Student: The target is a NIPSNAP domain-containing protein, with this sequence: MIYELRIYTTIPGRMPNLLSRFENHTLKIWEKHGIKQVGFWNTLVGPDANDLTYMLAWESLADREKKWNAFFSDPEWVEARANSEKDGPINAKVSSSFLTPTKFSAIQ

The starting binder is a nanobody, numbered sequentially along its chain: EVQLVESGGGLVQPGRSLTLSCAASGFTFSINDMGWYRQAPGKQRELVAAIGEYNTYYADSVKGRFTISRDNAKNSIYLQMNSLRPEDTALYYCAASIPGTSEQYWGQGTQVTVSS

Here is the predicted structure of the unmutated complex.
Amino acid sequence: MIYELRIYTTIPGRMPNLLSRFENHTLKIWEKHGIKQVGFWNTLVGPDANDLTYMLAWESLADREKKWNAFFSDPEWVEARANSEKDGPINAKVSSSFLTPTKFSAIQ
Amino acid sequence: EVQLVESGGGLVQPGRSLTLSCAASGFTFSINDMGWYRQAPGKQRELVAAIGEYNTYYADSVKGRFTISRDNAKNSIYLQMNSLRPEDTALYYCAASIPGTSEQYWGQGTQVTVSS
């Protein structure tokens, strides 16, 4: 398994909009495409209180490319994203890192 | 109970300035994100400016003319609006959110009218 660590940094005050879109739309659409989440974390203490950190699990980079591209072009997602941003943008920055577990990791 | 009270709206001529204020109570002010939205008649409400602990955001339509600021001692945010245009005419709302939650709080709004 490979893991993708994603950090969304929202525009101040837009975290509720981001969380609502995940809870009400994005997670259901990911299930349709076989995209597996590991977890989602708010920032208790860190570089930016407006960071949402989450992790996805992929069989390979090819698996990620196929499933993510299918998700991103899904009309249901396109509509959900557009609706969530009709009063302004949500995210200031998005980062992504692809990781492999060490042999001592509890998650392999 | 969280309360947000806006003030400072009014009727002004194009090119003039106004300062909006929003007094907040009922939460820990210094850790919350706050912002200004506006809604013109018949239009969608839009985010105008926002302020967090370390950063600010401005909509493209107001960059260079509007400045958001925060006074933690007074539990207030401000919107300095310079070079006002008729298209800035709207009901301006103060909003606040608590990091790590889906909760968002709104004031009742203050009217800004820019007309000759």

Tutor: Every structure and binding effect here is computed, not measured.

Student: What does G52E+S97R do to the starting nanobody?

Tutor: It comes out far behind in the prediction, so the start remains our template. There, the binder's G52 in CDR2 grazes the target's P12, and S97 in CDR3 rests against the target's helical P16. The new design cannot be placed reliably. Long, charged side chains may not fit where such small ones sit, but neither change is tested alone.

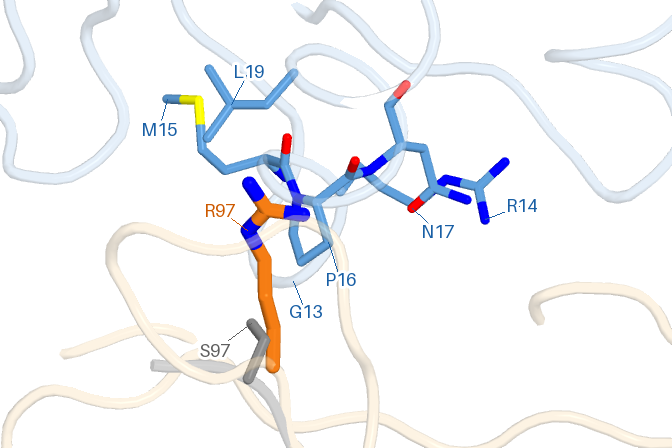
S97R laid onto the template's pose near target residues G13 to N17 and L19, with the old side chain gray, the new one orange and the target blue. Here and below, any dashes link polar atoms that lie close in one sampled model; only those that persist from model to model count as bonds in the text.

Student: How about A50Y+E103W?

Tutor: That ranks far worse and is dropped. In the template, A50 in CDR2 sits against the target's P12, while E103 in CDR3 only skims the target's P16. With the two aromatics, no dependable binding arrangement emerges. Tyrosine could crowd P12, though the tryptophan may be responsible instead.

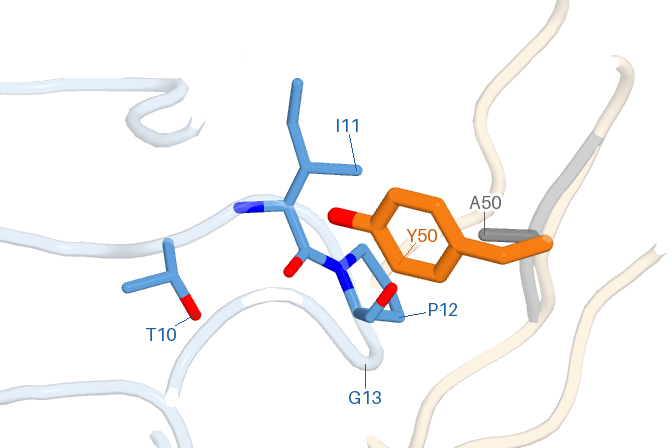
A50Y superimposed on the template's pose, beside target residues T10, I11, P12 and G13.

Student: And S102W?

Tutor: The modelled interaction gets stronger, and this design becomes the template. Serine at this CDR3 position hardly reaches the target's P16 and L19. Tryptophan lies across the target's helical M15, P16 and L19, and hydrogen bonds to N42 on a strand. Its broad ring suits a nonpolar patch and also carries an NH donor. That seems to outweigh losing the binder's S97 contact with P16 and its G100 backbone hydrogen bond to N42.

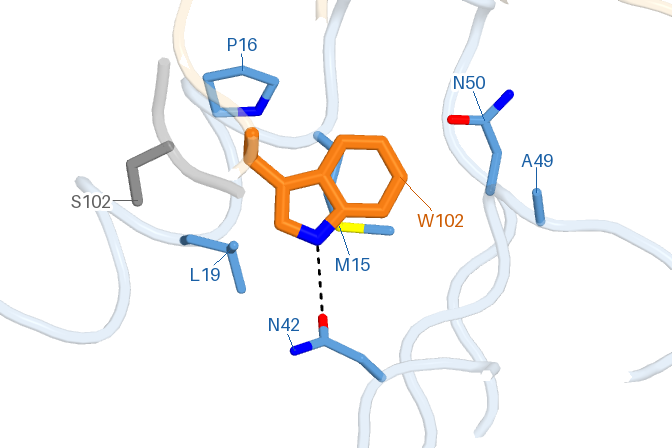
S102W with the old binder laid onto the new pose, near target residues M15, P16, L19 and N42.

Student: What happens with D33Q?

Tutor: It underperforms badly in silico, so D33 stays. This CDR1 aspartate nestles against the target's P12 and G13, hydrogen bonding to the G13 backbone and to the target's N50. With glutamine, the binder has no trustworthy placement. Glutamine is longer and neutral, so the site probably depends on aspartate's short reach, its charge, or both.

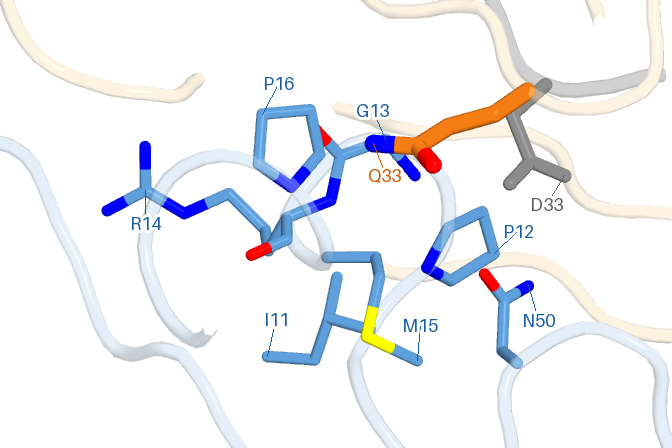
D33Q overlaid on the template's pose, with target residues including P12, G13 and N50.

Student: Where does I98V+W102A land?

Tutor: Behind the template in the prediction. Neither isoleucine nor valine at CDR3 position 98 keeps a steady hold on the target. Alanine at 102 merely brushes the target's P16, giving up tryptophan's coverage of the helix and its bond to the target's N42. The binder's Q104 also loses contact with P16. The missing ring is the likelier cause, though this pair cannot establish that.

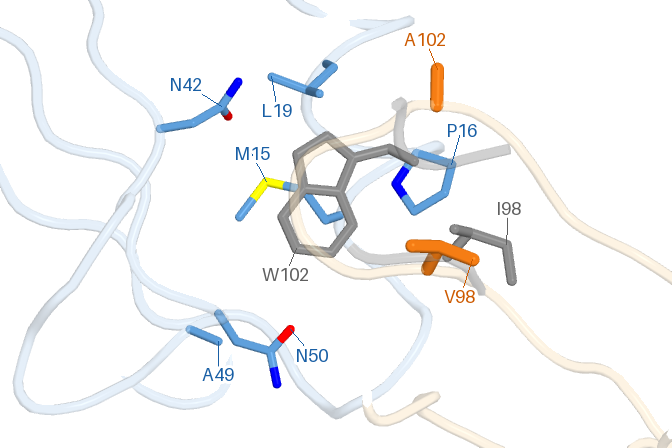
I98V+W102A, shown with target residues including M15, P16, L19 and N42.

Student: And W102A by itself?

Tutor: It also ranks worse, so the template keeps W102. The binder's S97 regains its contact with the target's P16, but a methyl group cannot span the target's M15, P16 and L19 or bond to its N42. Removing the ring is enough to weaken predicted binding, without any change at position 98.

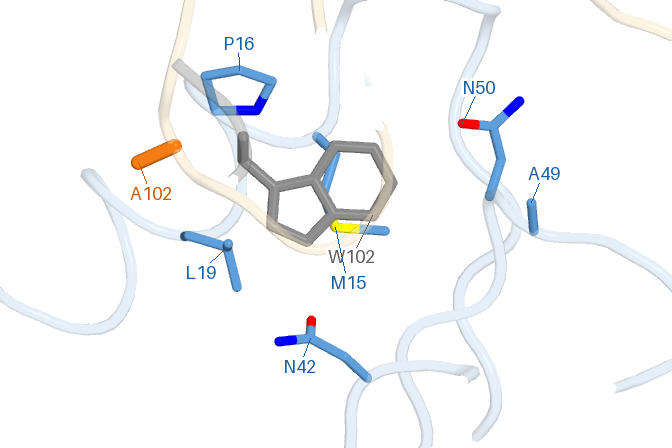
W102A beside target residues M15, P16, L19, N42, A49 and N50.

Student: What comes of E53R+P99R?

Tutor: This design outperforms the template in silico, and both changes carry forward. Position 53 in CDR2 has no lasting target contact before or after. In CDR3, P99 has none either, but R99 reaches the target's A49 and hydrogen bonds to the backbone of its T43 and L44. Arginine's long side chain is well suited to reaching backbone carbonyls. The binder's S97 also settles against the target's P16, and W102 against the target's N42. The contacts point toward R99, but its contribution is not separated from that of R53.

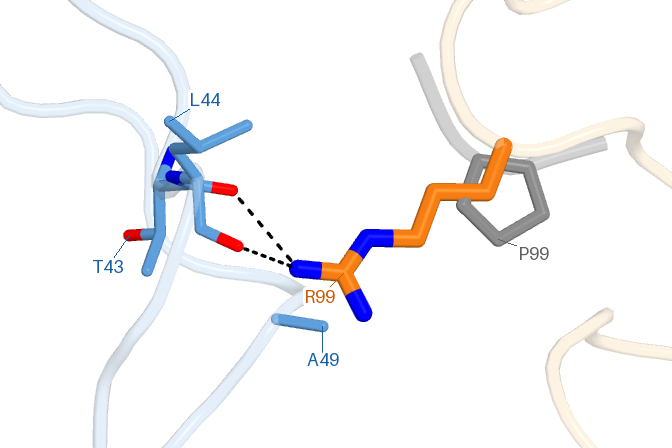
P99R with target residues T43, L44 and A49.

Student: How does D33T+R99M fare?

Tutor: It falls far behind in the prediction and is set aside, with no reliable complex to inspect. Threonine may be unable to reproduce D33's bonds to the target's G13 and N50, and methionine's side chain cannot donate R99's bonds to the target's T43 and L44. Either loss could matter.

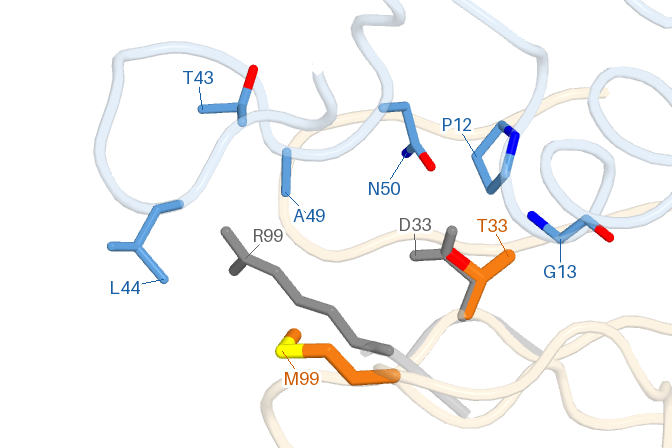
D33T+R99M placed on the template's pose, with target residues P12, G13, T43, L44, A49 and N50.

Student: What about S97Y?

Tutor: The modelled interaction gets weaker, and the template stands. Serine touches the target's G13 and P16; tyrosine adds the target's M15, and the binder's R99 gains a bond to the target's A49 backbone. However, the binder's W102 loses its contact with M15 and its hydrogen bond to the target's N42. The two aromatics plausibly compete for the same space, so a local gain costs a neighbor its fit.

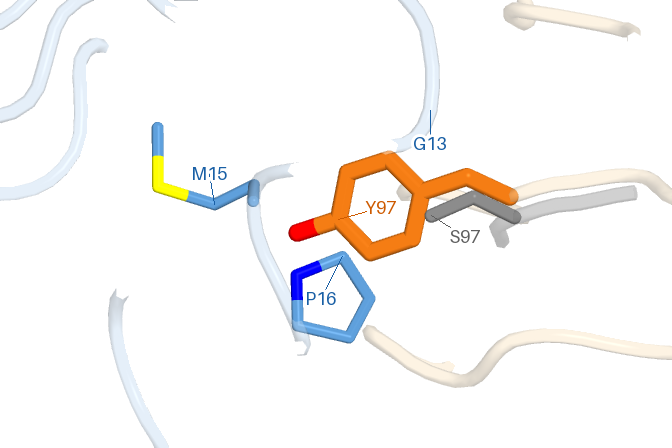
S97Y next to target residues G13, M15 and P16.

Student: What does A50S do?

Tutor: It ranks about level with the template, which keeps alanine. Serine still sits against the target's P12 and adds a hydrogen bond to its backbone, while the binder's N32 gains one to the target's N50. Meanwhile, the binder's S97 and W102 stop pressing against the target's G13 and N42, respectively. These shifts may cancel, and a new hydrogen bond often gains little when it replaces one to water.

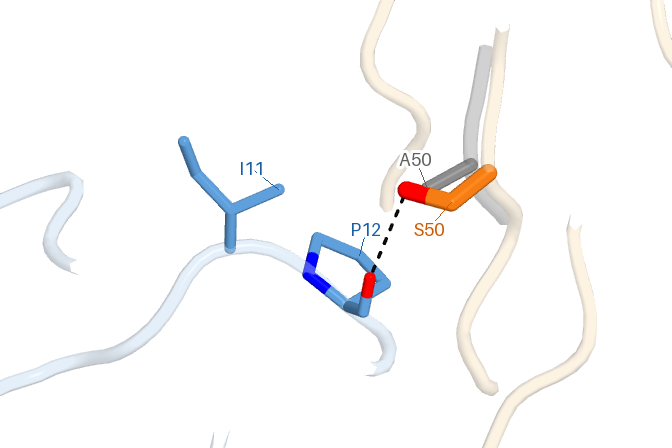
A50S alongside target residues I11 and P12.

Student: And W102S on the current template?

Tutor: It underperforms in silico and is not kept. Serine only grazes the target's P16, L19 and S20, where tryptophan fits closely against the target's M15, P16, L19 and N42 and bonds to the last. Even with R53 and R99 present, the prediction favors the large ring.

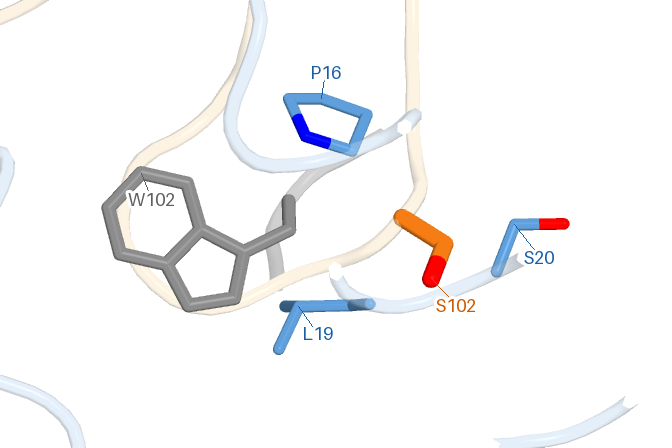
W102S with the old binder superimposed on the new pose, near target residues P16, L19 and S20.

Student: How does W102A+Q104Y compare?

Tutor: It ranks far worse, leaving the template as it is. Q104 in CDR3 lightly touches the target's G13, P16 and N17, but the new design has no credible placement to show what tyrosine does there. Losing W102's grip on the helix probably contributes. W102A alone is less damaging on an earlier template, and the contacts do not explain the difference.

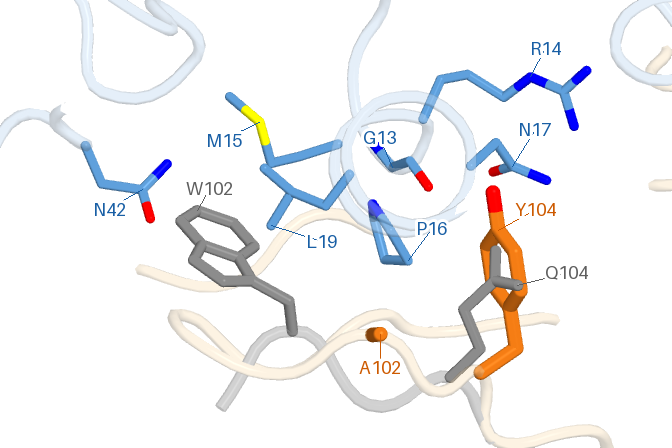
W102A+Q104Y laid onto the template's pose, with target residues including G13, M15, P16, N17, L19 and N42.

Student: What is the result for D33E+Y57H?

Tutor: The modelled interaction weakens, so neither change is adopted. E33 keeps aspartate's hydrogen bonds and its contact with the target's P12, but no longer fits snugly against the target's G13. In CDR2, Y57 lies against the target's I11 and P89, whereas H57 meets I11 and P12.

The whole binder shifts. Its framework residues Y37 and L47 let go of the target's R14, and its Q44 leaves the target's K86. New contacts join the binder's L47, G100 and W102 to the target's G13, N42 and N50, respectively. Glutamate's extra length might force this movement, but so might the smaller ring at 57.

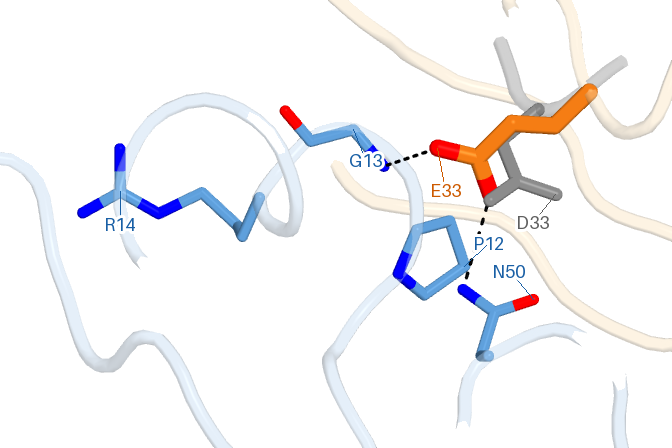
D33E among target residues P12, G13, R14 and N50.

Student: And D33W+Y57I?

Tutor: That comes out far behind in the prediction and is discarded. No convincing bound arrangement appears. Tryptophan puts bulk where D33's carboxylate bonds to the target's G13 and N50, and isoleucine removes the flat ring facing the target's I11 and P89. The result fits the sensitivity of position 33 without isolating it.

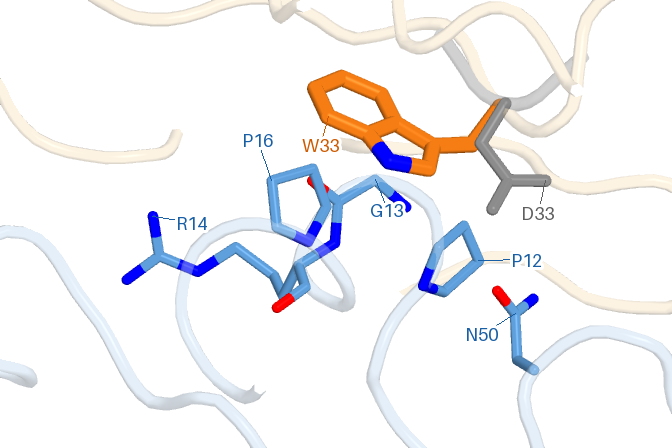
D33W overlaid on the template's pose, near target residues P12, G13, R14, P16 and N50.

Student: What does N55D+S97T give?

Tutor: It comes out ahead in the prediction and becomes the template. In CDR2, D55 leans on the target's P12 just as asparagine does. T97 retains serine's contacts with the target's G13 and P16 and adds a hydrogen bond to the G13 backbone. Threonine's extra methyl may orient its hydroxyl while staying small enough to leave the binder's W102 undisturbed. The new charge at 55 could also help, so the credit belongs to the pair.

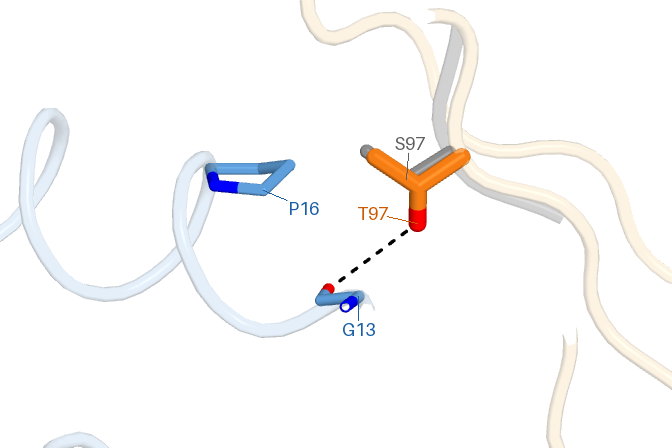
S97T with target residues G13 and P16.

Student: How about D33I+D55W?

Tutor: It underperforms by a wide margin in silico, and the template is retained. The binder's position on the target becomes too uncertain to interpret. Isoleucine's side chain cannot make D33's hydrogen bonds to the target's G13 and N50, and tryptophan at 55 might crowd the target's P12. Their separate effects are unknown.

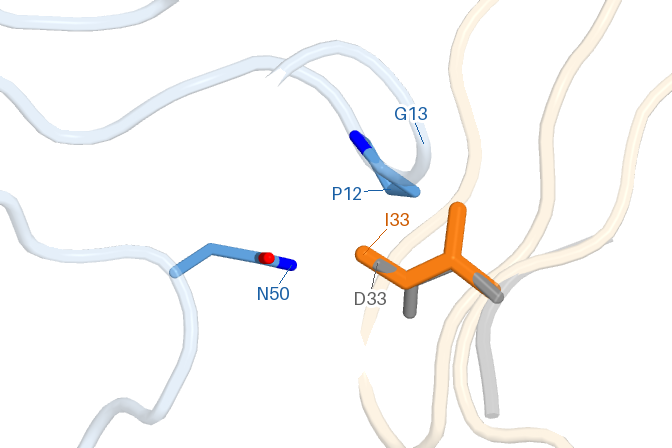
D33I placed on the template's pose, beside target residues P12, G13 and N50.

Student: Which design is best overall?

Tutor: The one carrying E53R+N55D+S97T+P99R+S102W. It ranks far better than the start, and its interface is predicted with confidence. Its sequence is: EVQLVESGGGLVQPGRSLTLSCAASGFTFSINDMGWYRQAPGKQRELVAAIGRYDTYYADSVKGRFTISRDNAKNSIYLQMNSLRPEDTALYYCAATIRGTWEQYWGQGTQVTVSS

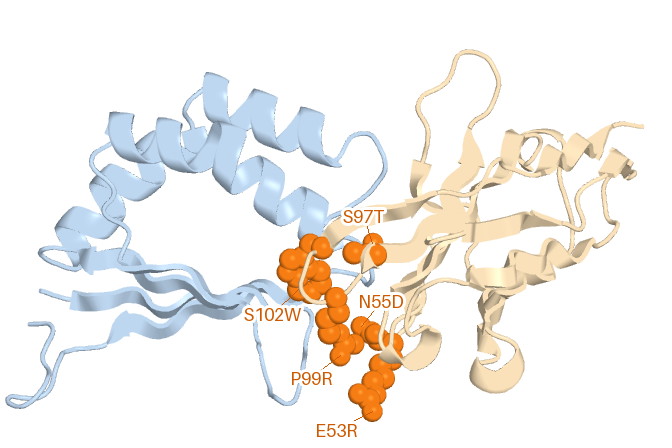
The whole final complex, with the target pale blue, the binder pale orange and the side chains that differ from the start as orange spheres.

Student: So what does this target want from a binder?

Tutor: The predictions favor a close fit around the target's P12 and G13 loop, together with coverage of the adjoining helix. The clearest preferences are aspartate at binder position 33, bonding to the target's G13 and N50, and tryptophan at 102, covering the target's M15, P16 and L19 while bonding to its N42.

Small side chains suit the binder positions nearby: alanine or serine at 50, and serine or threonine at 97. T97 is favored together with D55, and R99 together with R53. In the final complex R99 still touches the target's A49, though its earlier backbone bonds are not evident.

The binder's Y57 rests on the target's I11 and P89. Its framework contributes too: Y37 and L47 engage the target's R14, L47 bonds backbone to backbone with the target's D87, and Q44 meets the target's K86. None of these is tested individually.

The predictions argue against replacing D33, shrinking W102 or putting a bulky residue at 97. Bulk at 50, 52 or 55 also looks risky, although that evidence comes only from paired changes.